Designing a small helical binder for ribosomal protein uS5

A protein surface that mixes greasy side chains with charged ones poses a double problem: a binder must displace water from the first kind without leaving the second buried and unpaired. Such a surface, built from strands and a neighbouring helix, occurs on small ribosomal subunit protein uS5 from Candidatus Berkelbacteria, the target here.

The target sequence was: MARDLHERVESEWEERLVELDRVSRTVKGGKRMRFRALVVVGNRKGKVGMGIGKASDVQTAIKKGATQARKHLIEVLIEGGTIPHEITVKYGSAVVFLKPATPGTSIIAGGPVRAVIELAGIENILSKVIGSSNKINNVQATLTALERLQQRPAKAQS

The starting binder, 65 residues long, was: DEEEEEEYKKIYKKQFKKMKKYYKKHGPSPEELLIIFLERFKNLSIKTLLKFSEMFLKEFDEFKQ

Computed backbone of the complex, before any changes:
Amino acid sequence: MARDLHERVESEWEERLVELDRVSRTVKGGKRMRFRALVVVGNRKGKVGMGIGKASDVQTAIKKGATQARKHLIEVLIEGGTIPHEITVKYGSAVVFLKPATPGTSIIAGGPVRAVIELAGIENILSKVIGSSNKINNVQATLTALERLQQRPAKAQS
Amino acid sequence: DEEEEEEYKKIYKKQFKKMKKYYKKHGPSPEELLIIFLERFKNLSIKTLLKFSEMFLKEFDEFKQ
Repeated sequence: MARDLHERVESEWEERLVELDRVSRTVKGGKRMRFRALVVVGNRKGKVGMGIGKASDVQTAIKKGATQARKHLIEVLIEGGTIPHEITVKYGSAVVFLKPATPGTSIIAGGPVRAVIELAGIENILSKVIGSSNKINNVQATLTALERLQQRPAKAQS
Repeated sequence: DEEEEEEYKKIYKKQFKKMKKYYKKHGPSPEELLIIFLERFKNLSIKTLLKFSEMFLKEFDEFKQ
């Protein structure tokens, strides 16, 4: 008889609100107030995603953002607590530069980029936001950069 | 994590008092005030933020009476 292993997946997902904004205001004819929430979700074990929620109230916008983020996770290559190589990505006017760092460096990142890196489970990394400070674009650029990471190239073929 | 939440509940009460004073003086909508209020807590878990959001809106609605 097999022993009961801990095969169950424990929920260790962390969700973080990165930005909450009012995006429109109705000045006549009714209430067209819209709120936009940028949410980042991750398991600190190499999976992370972002979502944008829009709604007429703040709570619903946040919930929608979290739901969207959980549906669009990427897998991040993490080697020794850091990324395998440096990379720069542009998304819109946002430009994000990421560089591997040694143990003890910790995470050097501004708020929106930091949220992605932390929830991905990266322990040591250097980053720089070079272009626009737009939070949504910087989070997307960071996710795109992390998604594009490649293992150390051994050779061409298998 | 519960201890961290209790620490932030103390901060919540202090910030909520500030938002009440701001509302009395300027009158932005409760949802707009909520955006400003949550900026203080932006790195907390979504679960905690939603809890604080609910408390804020309910307490603010009662205050407006």

Every structure and binding effect described here was computed, not measured. Each candidate was made from the best design so far, called the reference, and compared with it.

The first candidate carried I46R, in the binder's third helix. I46 lay against target E15, R16, L17, V39 and I62, with a backbone-to-backbone hydrogen bond to E15. The variant was predicted to bind less avidly than the reference. It had no reliable bound position, probably because a long, charged side chain suited this largely nonpolar patch poorly.

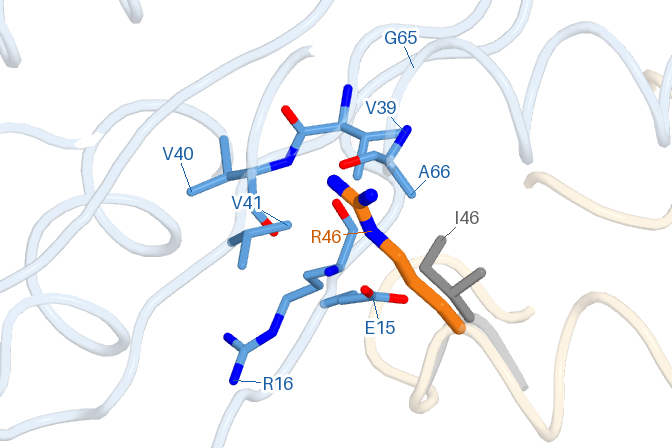
I46R laid onto the earlier pose, with the old side chain gray, the new one orange and target residues, including E15, R16 and V39, blue. Only one of the repeated predictions is pictured each time, with dashes for its possible hydrogen bonds; the description keeps to bonds found in a majority of the models.

K42R/I46S changed the same isoleucine along with loop residue K42, which sat near the like charge of target K135. Under these edits, predicted affinity went down, and the binder could not be placed with confidence. Serine may have offered too little nonpolar surface, although its effect could not be separated from the arginine's.

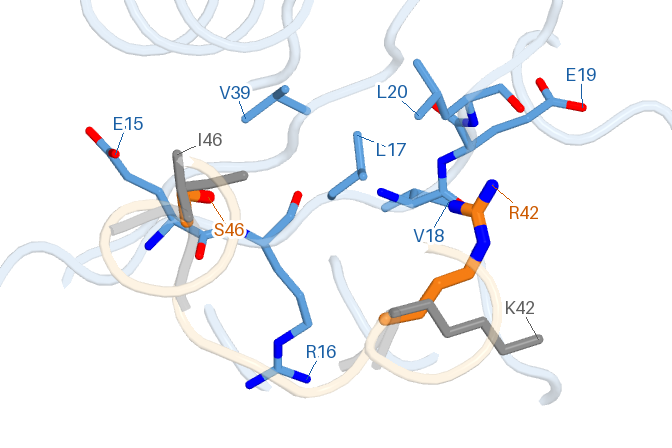
K42R/I46S laid onto the earlier pose, with target E15 through L20 and V39.

L49V altered a third-helix leucine that rested on target L17. The calculation marked it as probably a worse binder. No dependable complex emerged, but the shorter, branched valine plausibly reached L17 less well or weakened the helix.

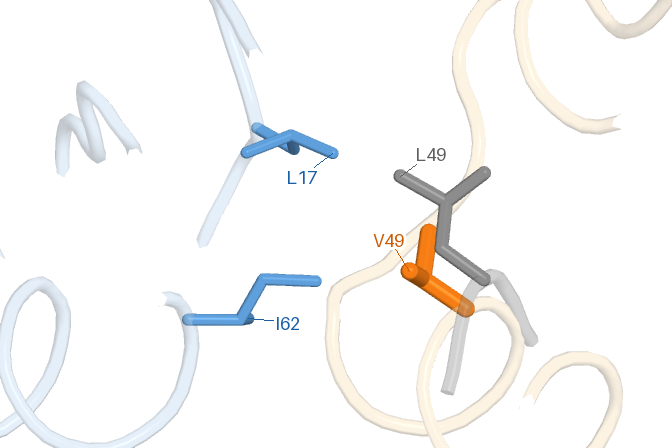
L49V with target L17 and I62.

E31S lay in the second helix, where E31 touched target F35 and D57 and hydrogen-bonded to the backbone of V58, despite sharing D57's negative charge. The edit undermined the modelled interaction and left its geometry uncertain. Serine was perhaps too short to make that bond.

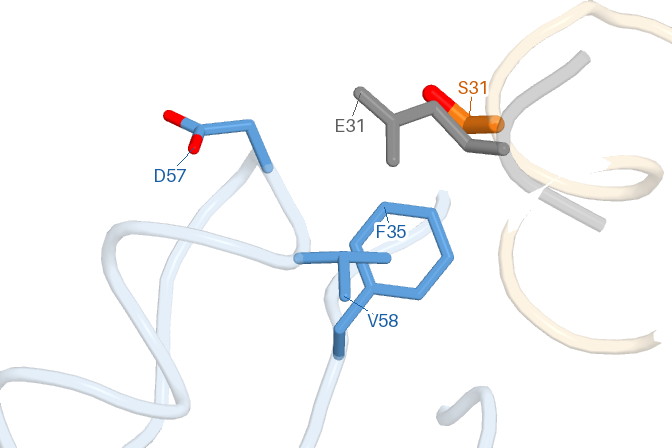
E31S with target F35, D57 and V58.

E31K reversed the charge of the same glutamate beside target D57. This rendered the binder less sticky in the prediction, with no trustworthy pose. Lysine might have attracted D57, but it cannot accept a hydrogen bond from a backbone amide, which may have mattered more.

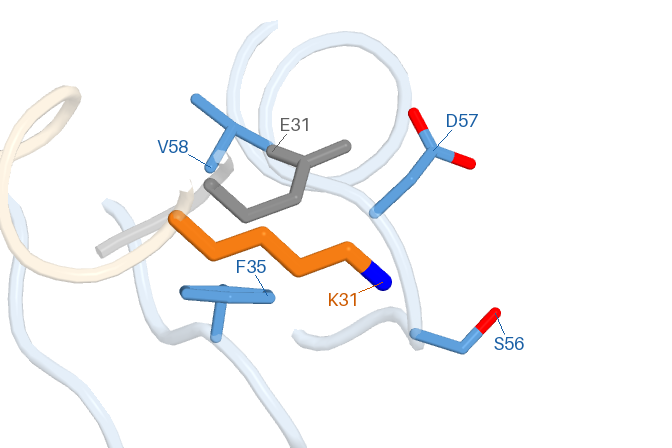
E31K with target F35, S56, D57 and V58.

E32Q neutralized the adjacent binder glutamate, which leaned on target R22 and formed a salt bridge with it. Were the binder to take this edit, the expected result would be a loss of binding. The bound arrangement was unresolved; glutamine presumably gave up the charge pairing and offered nothing in return.

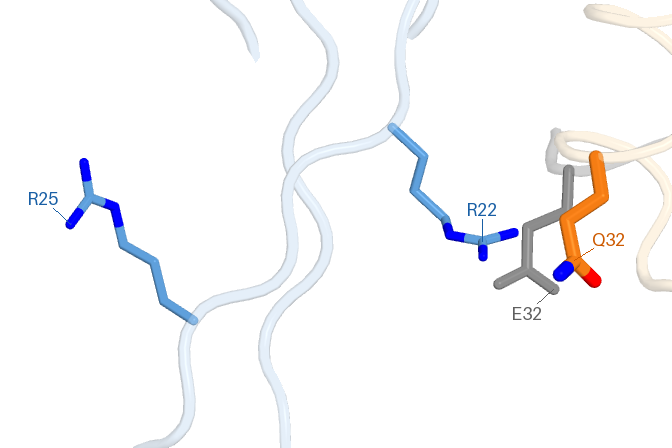
E32Q with target R22 and R25.

E54D shortened a third-helix glutamate that only grazed target Q59. The variant was predicted to bind more avidly than the reference. D54 hydrogen-bonded to Q59, while binder E31 stopped packing against target V58. The shorter side chain seemed to position its carboxylate better, and this candidate became the reference.

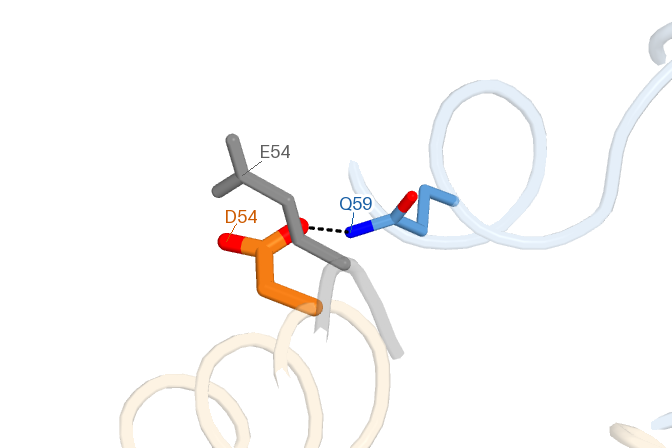
E54D with target Q59.

I35M/I46V/L57K spanned the second and third helices. I35 covered target L20, D21, R22 and F35; I46 now met target E15, R16, V39 and I62; and L57 brushed target Q59. Under these edits, computed affinity went up, and all three were carried forward. M35 kept the same partners, while V46 retained the backbone bond to E15 but lost V39. K57 gained a salt bridge with target D57 and a hydrogen bond to Q59. These polar contacts may have helped, but no edit was tested alone.

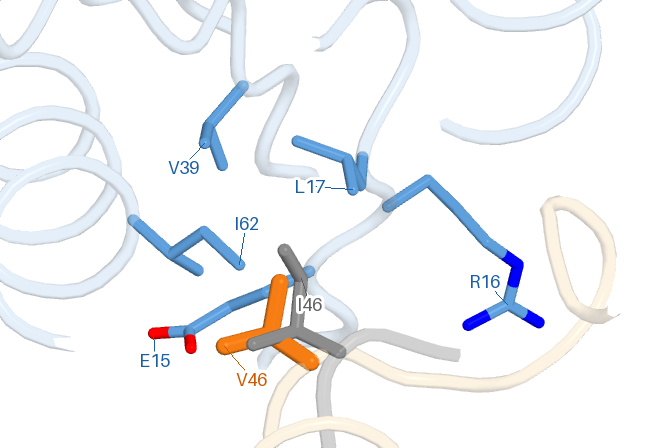
I46V with target E15, R16, L17, V39 and I62.

K9Y replaced a first-helix lysine with no lasting target contact. It was assessed as probably a far worse binder, and no convincing complex was found. The contacts did not explain the loss.

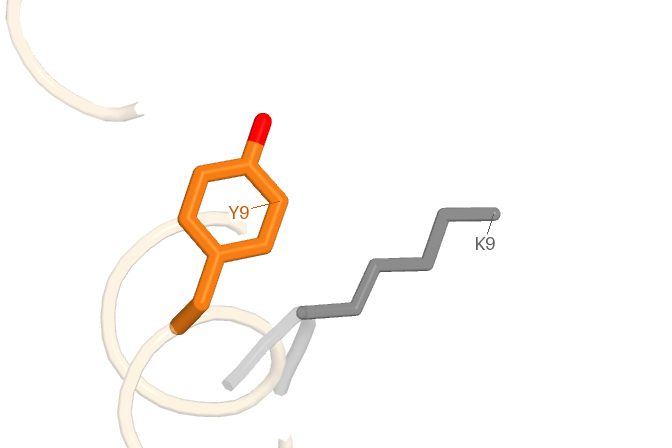
K9Y laid onto the earlier pose, with no target residue near enough to draw.

L50N changed a third-helix leucine nestled against target Q59, I62 and K63. The predicted interaction was severely undermined, and the binder's placement became doubtful. A small polar amide was probably a poor cover for I62 and the hydrocarbon stems of its neighbours.

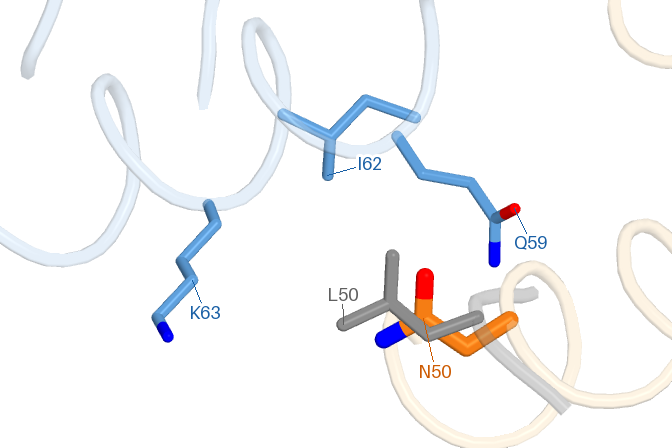
L50N with target Q59, I62 and K63.

M35Q exchanged the second-helix methionine lying across target L20, D21, R22 and F35. In the model, it made the binder far less sticky. Q35 still touched L20 and F35 and hydrogen-bonded to the L20 backbone, while binder S53 gained a bond to target Q59, but packing on D21 and R22 vanished. The added hydrogen bonds apparently could not repay the lost nonpolar coverage.

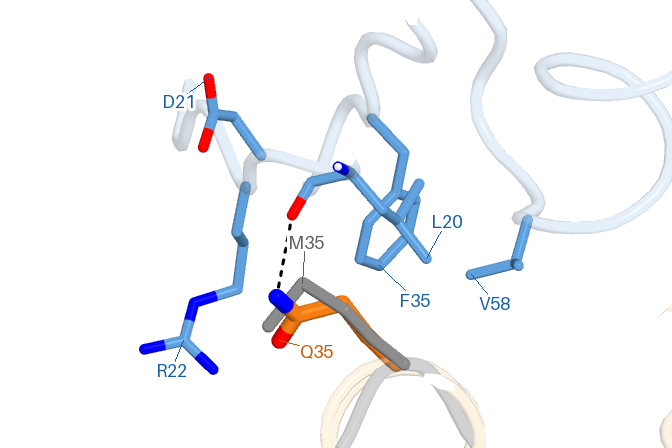
M35Q with target L20, D21, R22, F35 and V58.

S29Q/L44E/D54P altered two loop residues, S29 and L44, which skimmed target M33 and R16 respectively, and the aspartate bonded to target Q59. Adopting the set would be expected to cause a large loss of binding. No pose was credible. Proline could not keep aspartate's hydrogen bond and may have distorted the third helix, though either loop edit could have contributed.

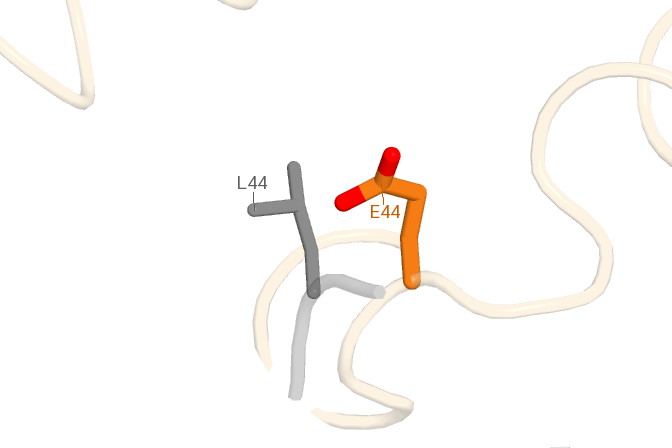
L44E, with no target residue close enough to show.

E39K reversed a second-helix charge that lay in slight contact with target L20. The variant was predicted to bind more avidly than the reference, and replaced it. K39 packed against L20, hydrogen-bonded to its backbone and formed a salt bridge with target D21; binder S53 also bonded to target Q59. Lysine probably suited this spot because its hydrocarbon stem and charged tip both found partners.

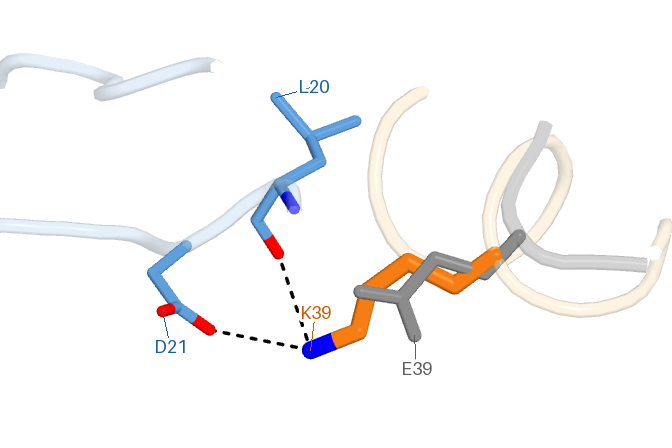
E39K with target L20 and D21.

F16L changed a first-helix phenylalanine that made no persistent contact with the target. Predicted affinity fell sharply. Leucine made no such contact either, so the interface offered no explanation, although the ring may have supported the binder's own fold.

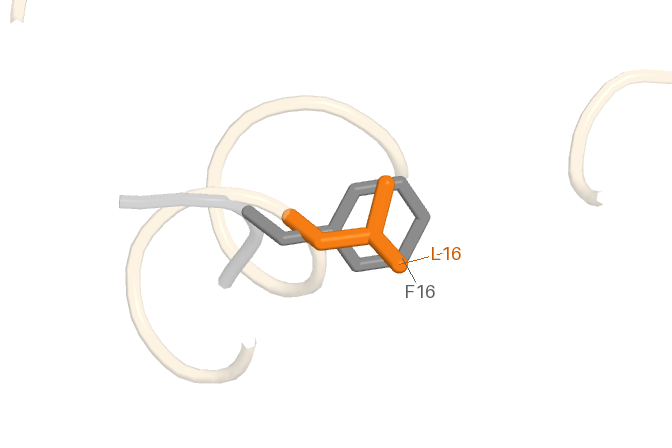
F16L, with no target residue within drawing distance.

E31D/N43M shortened the glutamate that met target F35, D57 and the V58 backbone, and replaced a loop asparagine that grazed target R16. The prediction was of a far worse binder. D31 kept the glutamate's contacts, and M43 lightly touched target R16 and E118. Binder K57 gained packing on target Q59, while binder S53 lost its hydrogen bond there. These modest shifts neither explained so large a drop nor singled out either edit.

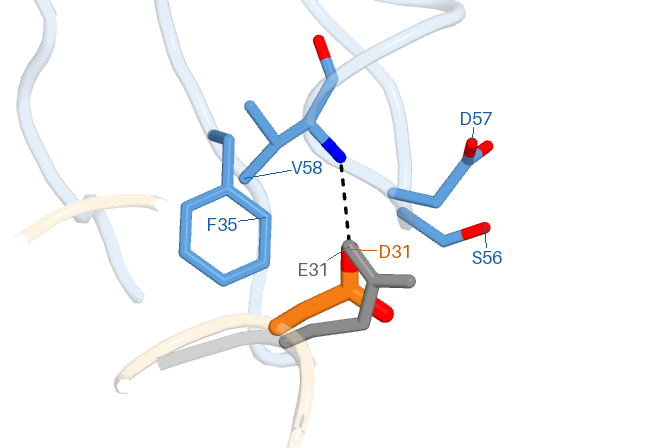
E31D with target F35, S56, D57 and V58.

S29P/E32I replaced a loop serine, by now without steady target contact, and the glutamate salt-bridged to target R22. The pair reinforced the modelled interaction and entered the reference. P29 settled against target M33, and I32 against target R22, M33 and F35. Unlike the earlier glutamine, isoleucine may have repaid the lost salt bridge with nonpolar packing, but its share could not be separated from proline's.

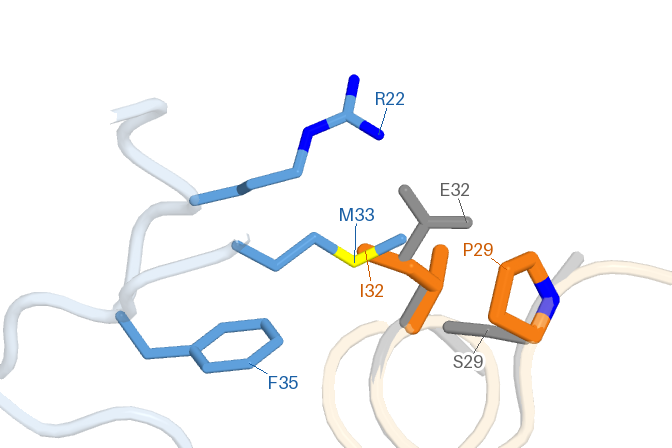
S29P/E32I with target R22, M33 and F35.

S45P changed a loop serine in glancing contact with target E15. It left the binder about as sticky as before in the prediction, and was not kept. Proline touched E15 just as lightly, suggesting that this side chain contributed little, although binder P29 lost its packing on target M33.

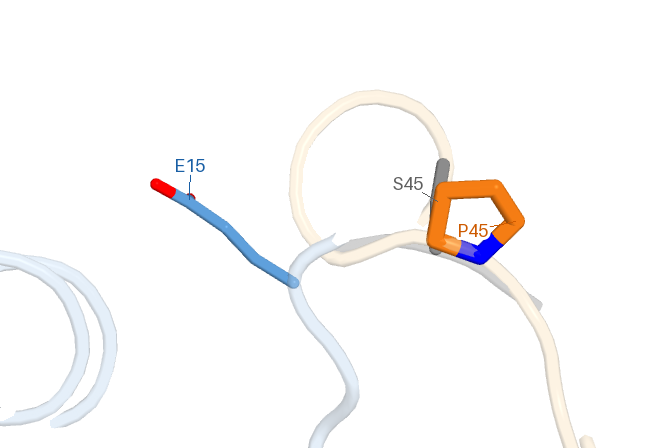
S45P with target E15.

S53A removed the hydroxyl from a third-helix serine that now simply rested against target Q59. Were the binder to take it on, essentially no change in binding would be expected. Alanine also packed against Q59, so the hydroxyl appeared dispensable. The reference kept its serine.

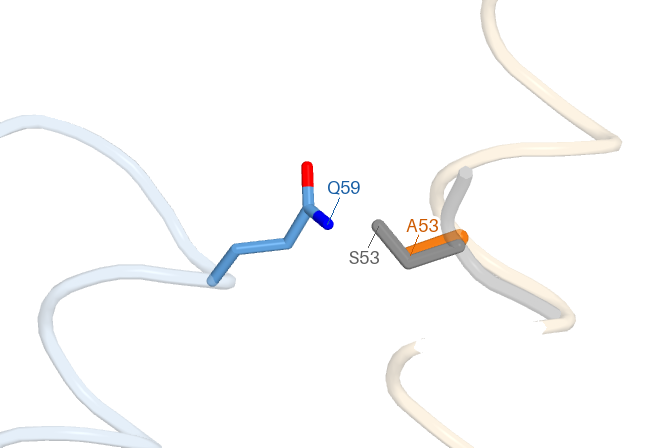
S53A with target Q59.

F37A truncated a second-helix phenylalanine with no stable target contact. The variant was predicted to bind far less avidly than the reference. A37 likewise stayed out of the interface, and new packing of binder L38 on target L20 did not account for the loss. The ring may have braced the helices from within.

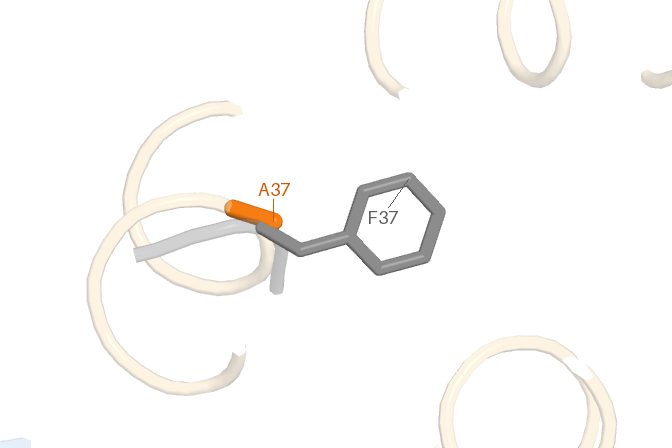
F37A, with no target residue near enough to appear.

The best design thus carried S29P/E32I/I35M/E39K/I46V/E54D/L57K. It was predicted to bind far better than the starting binder, with a confidently modelled interface.

Its sequence was: DEEEEEEYKKIYKKQFKKMKKYYKKHGPPPEILLMIFLKRFKNLSVKTLLKFSDMFKKEFDEFKQ

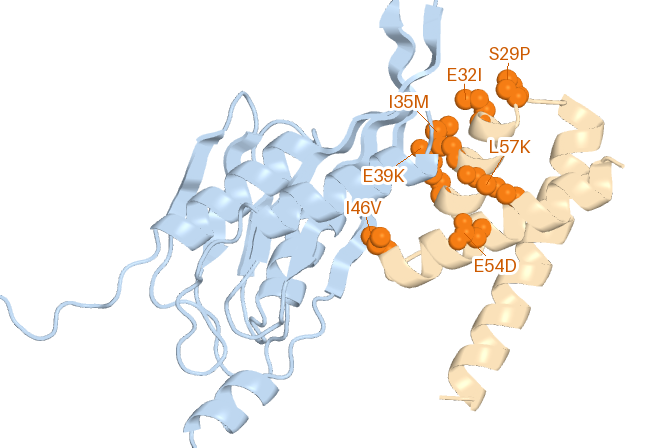
The final complex, with the target pale blue, the binder pale orange and side chains that differ from the start as orange spheres.

Taken together, the predictions favored nonpolar coverage of two target patches. Binder P29, I32 and M35 covered the region around target L20, R22, M33 and F35, with binder L34 nearby on target V58. Binder V46, L49 and L50 covered the region around target L17 and I62, where the backbone of V46 also bonded to target E15. Among polar residues, they favored glutamate at binder position 31 for the target's V58 backbone, lysine at 39 for target L20 and D21, and aspartate at 54 for target Q59. Binder K57 also bonded to Q59, although its salt bridge was absent from the final model.

Binder positions 45 and 53 tolerated proline and alanine respectively. The predictions disfavored polar side chains at 35, 46 and 50, valine at 49, serine or lysine at 31 and glutamine at 32. They also favored keeping binder K9, F16 and F37, whose tested replacements were very costly even though none of them steadily touched the target.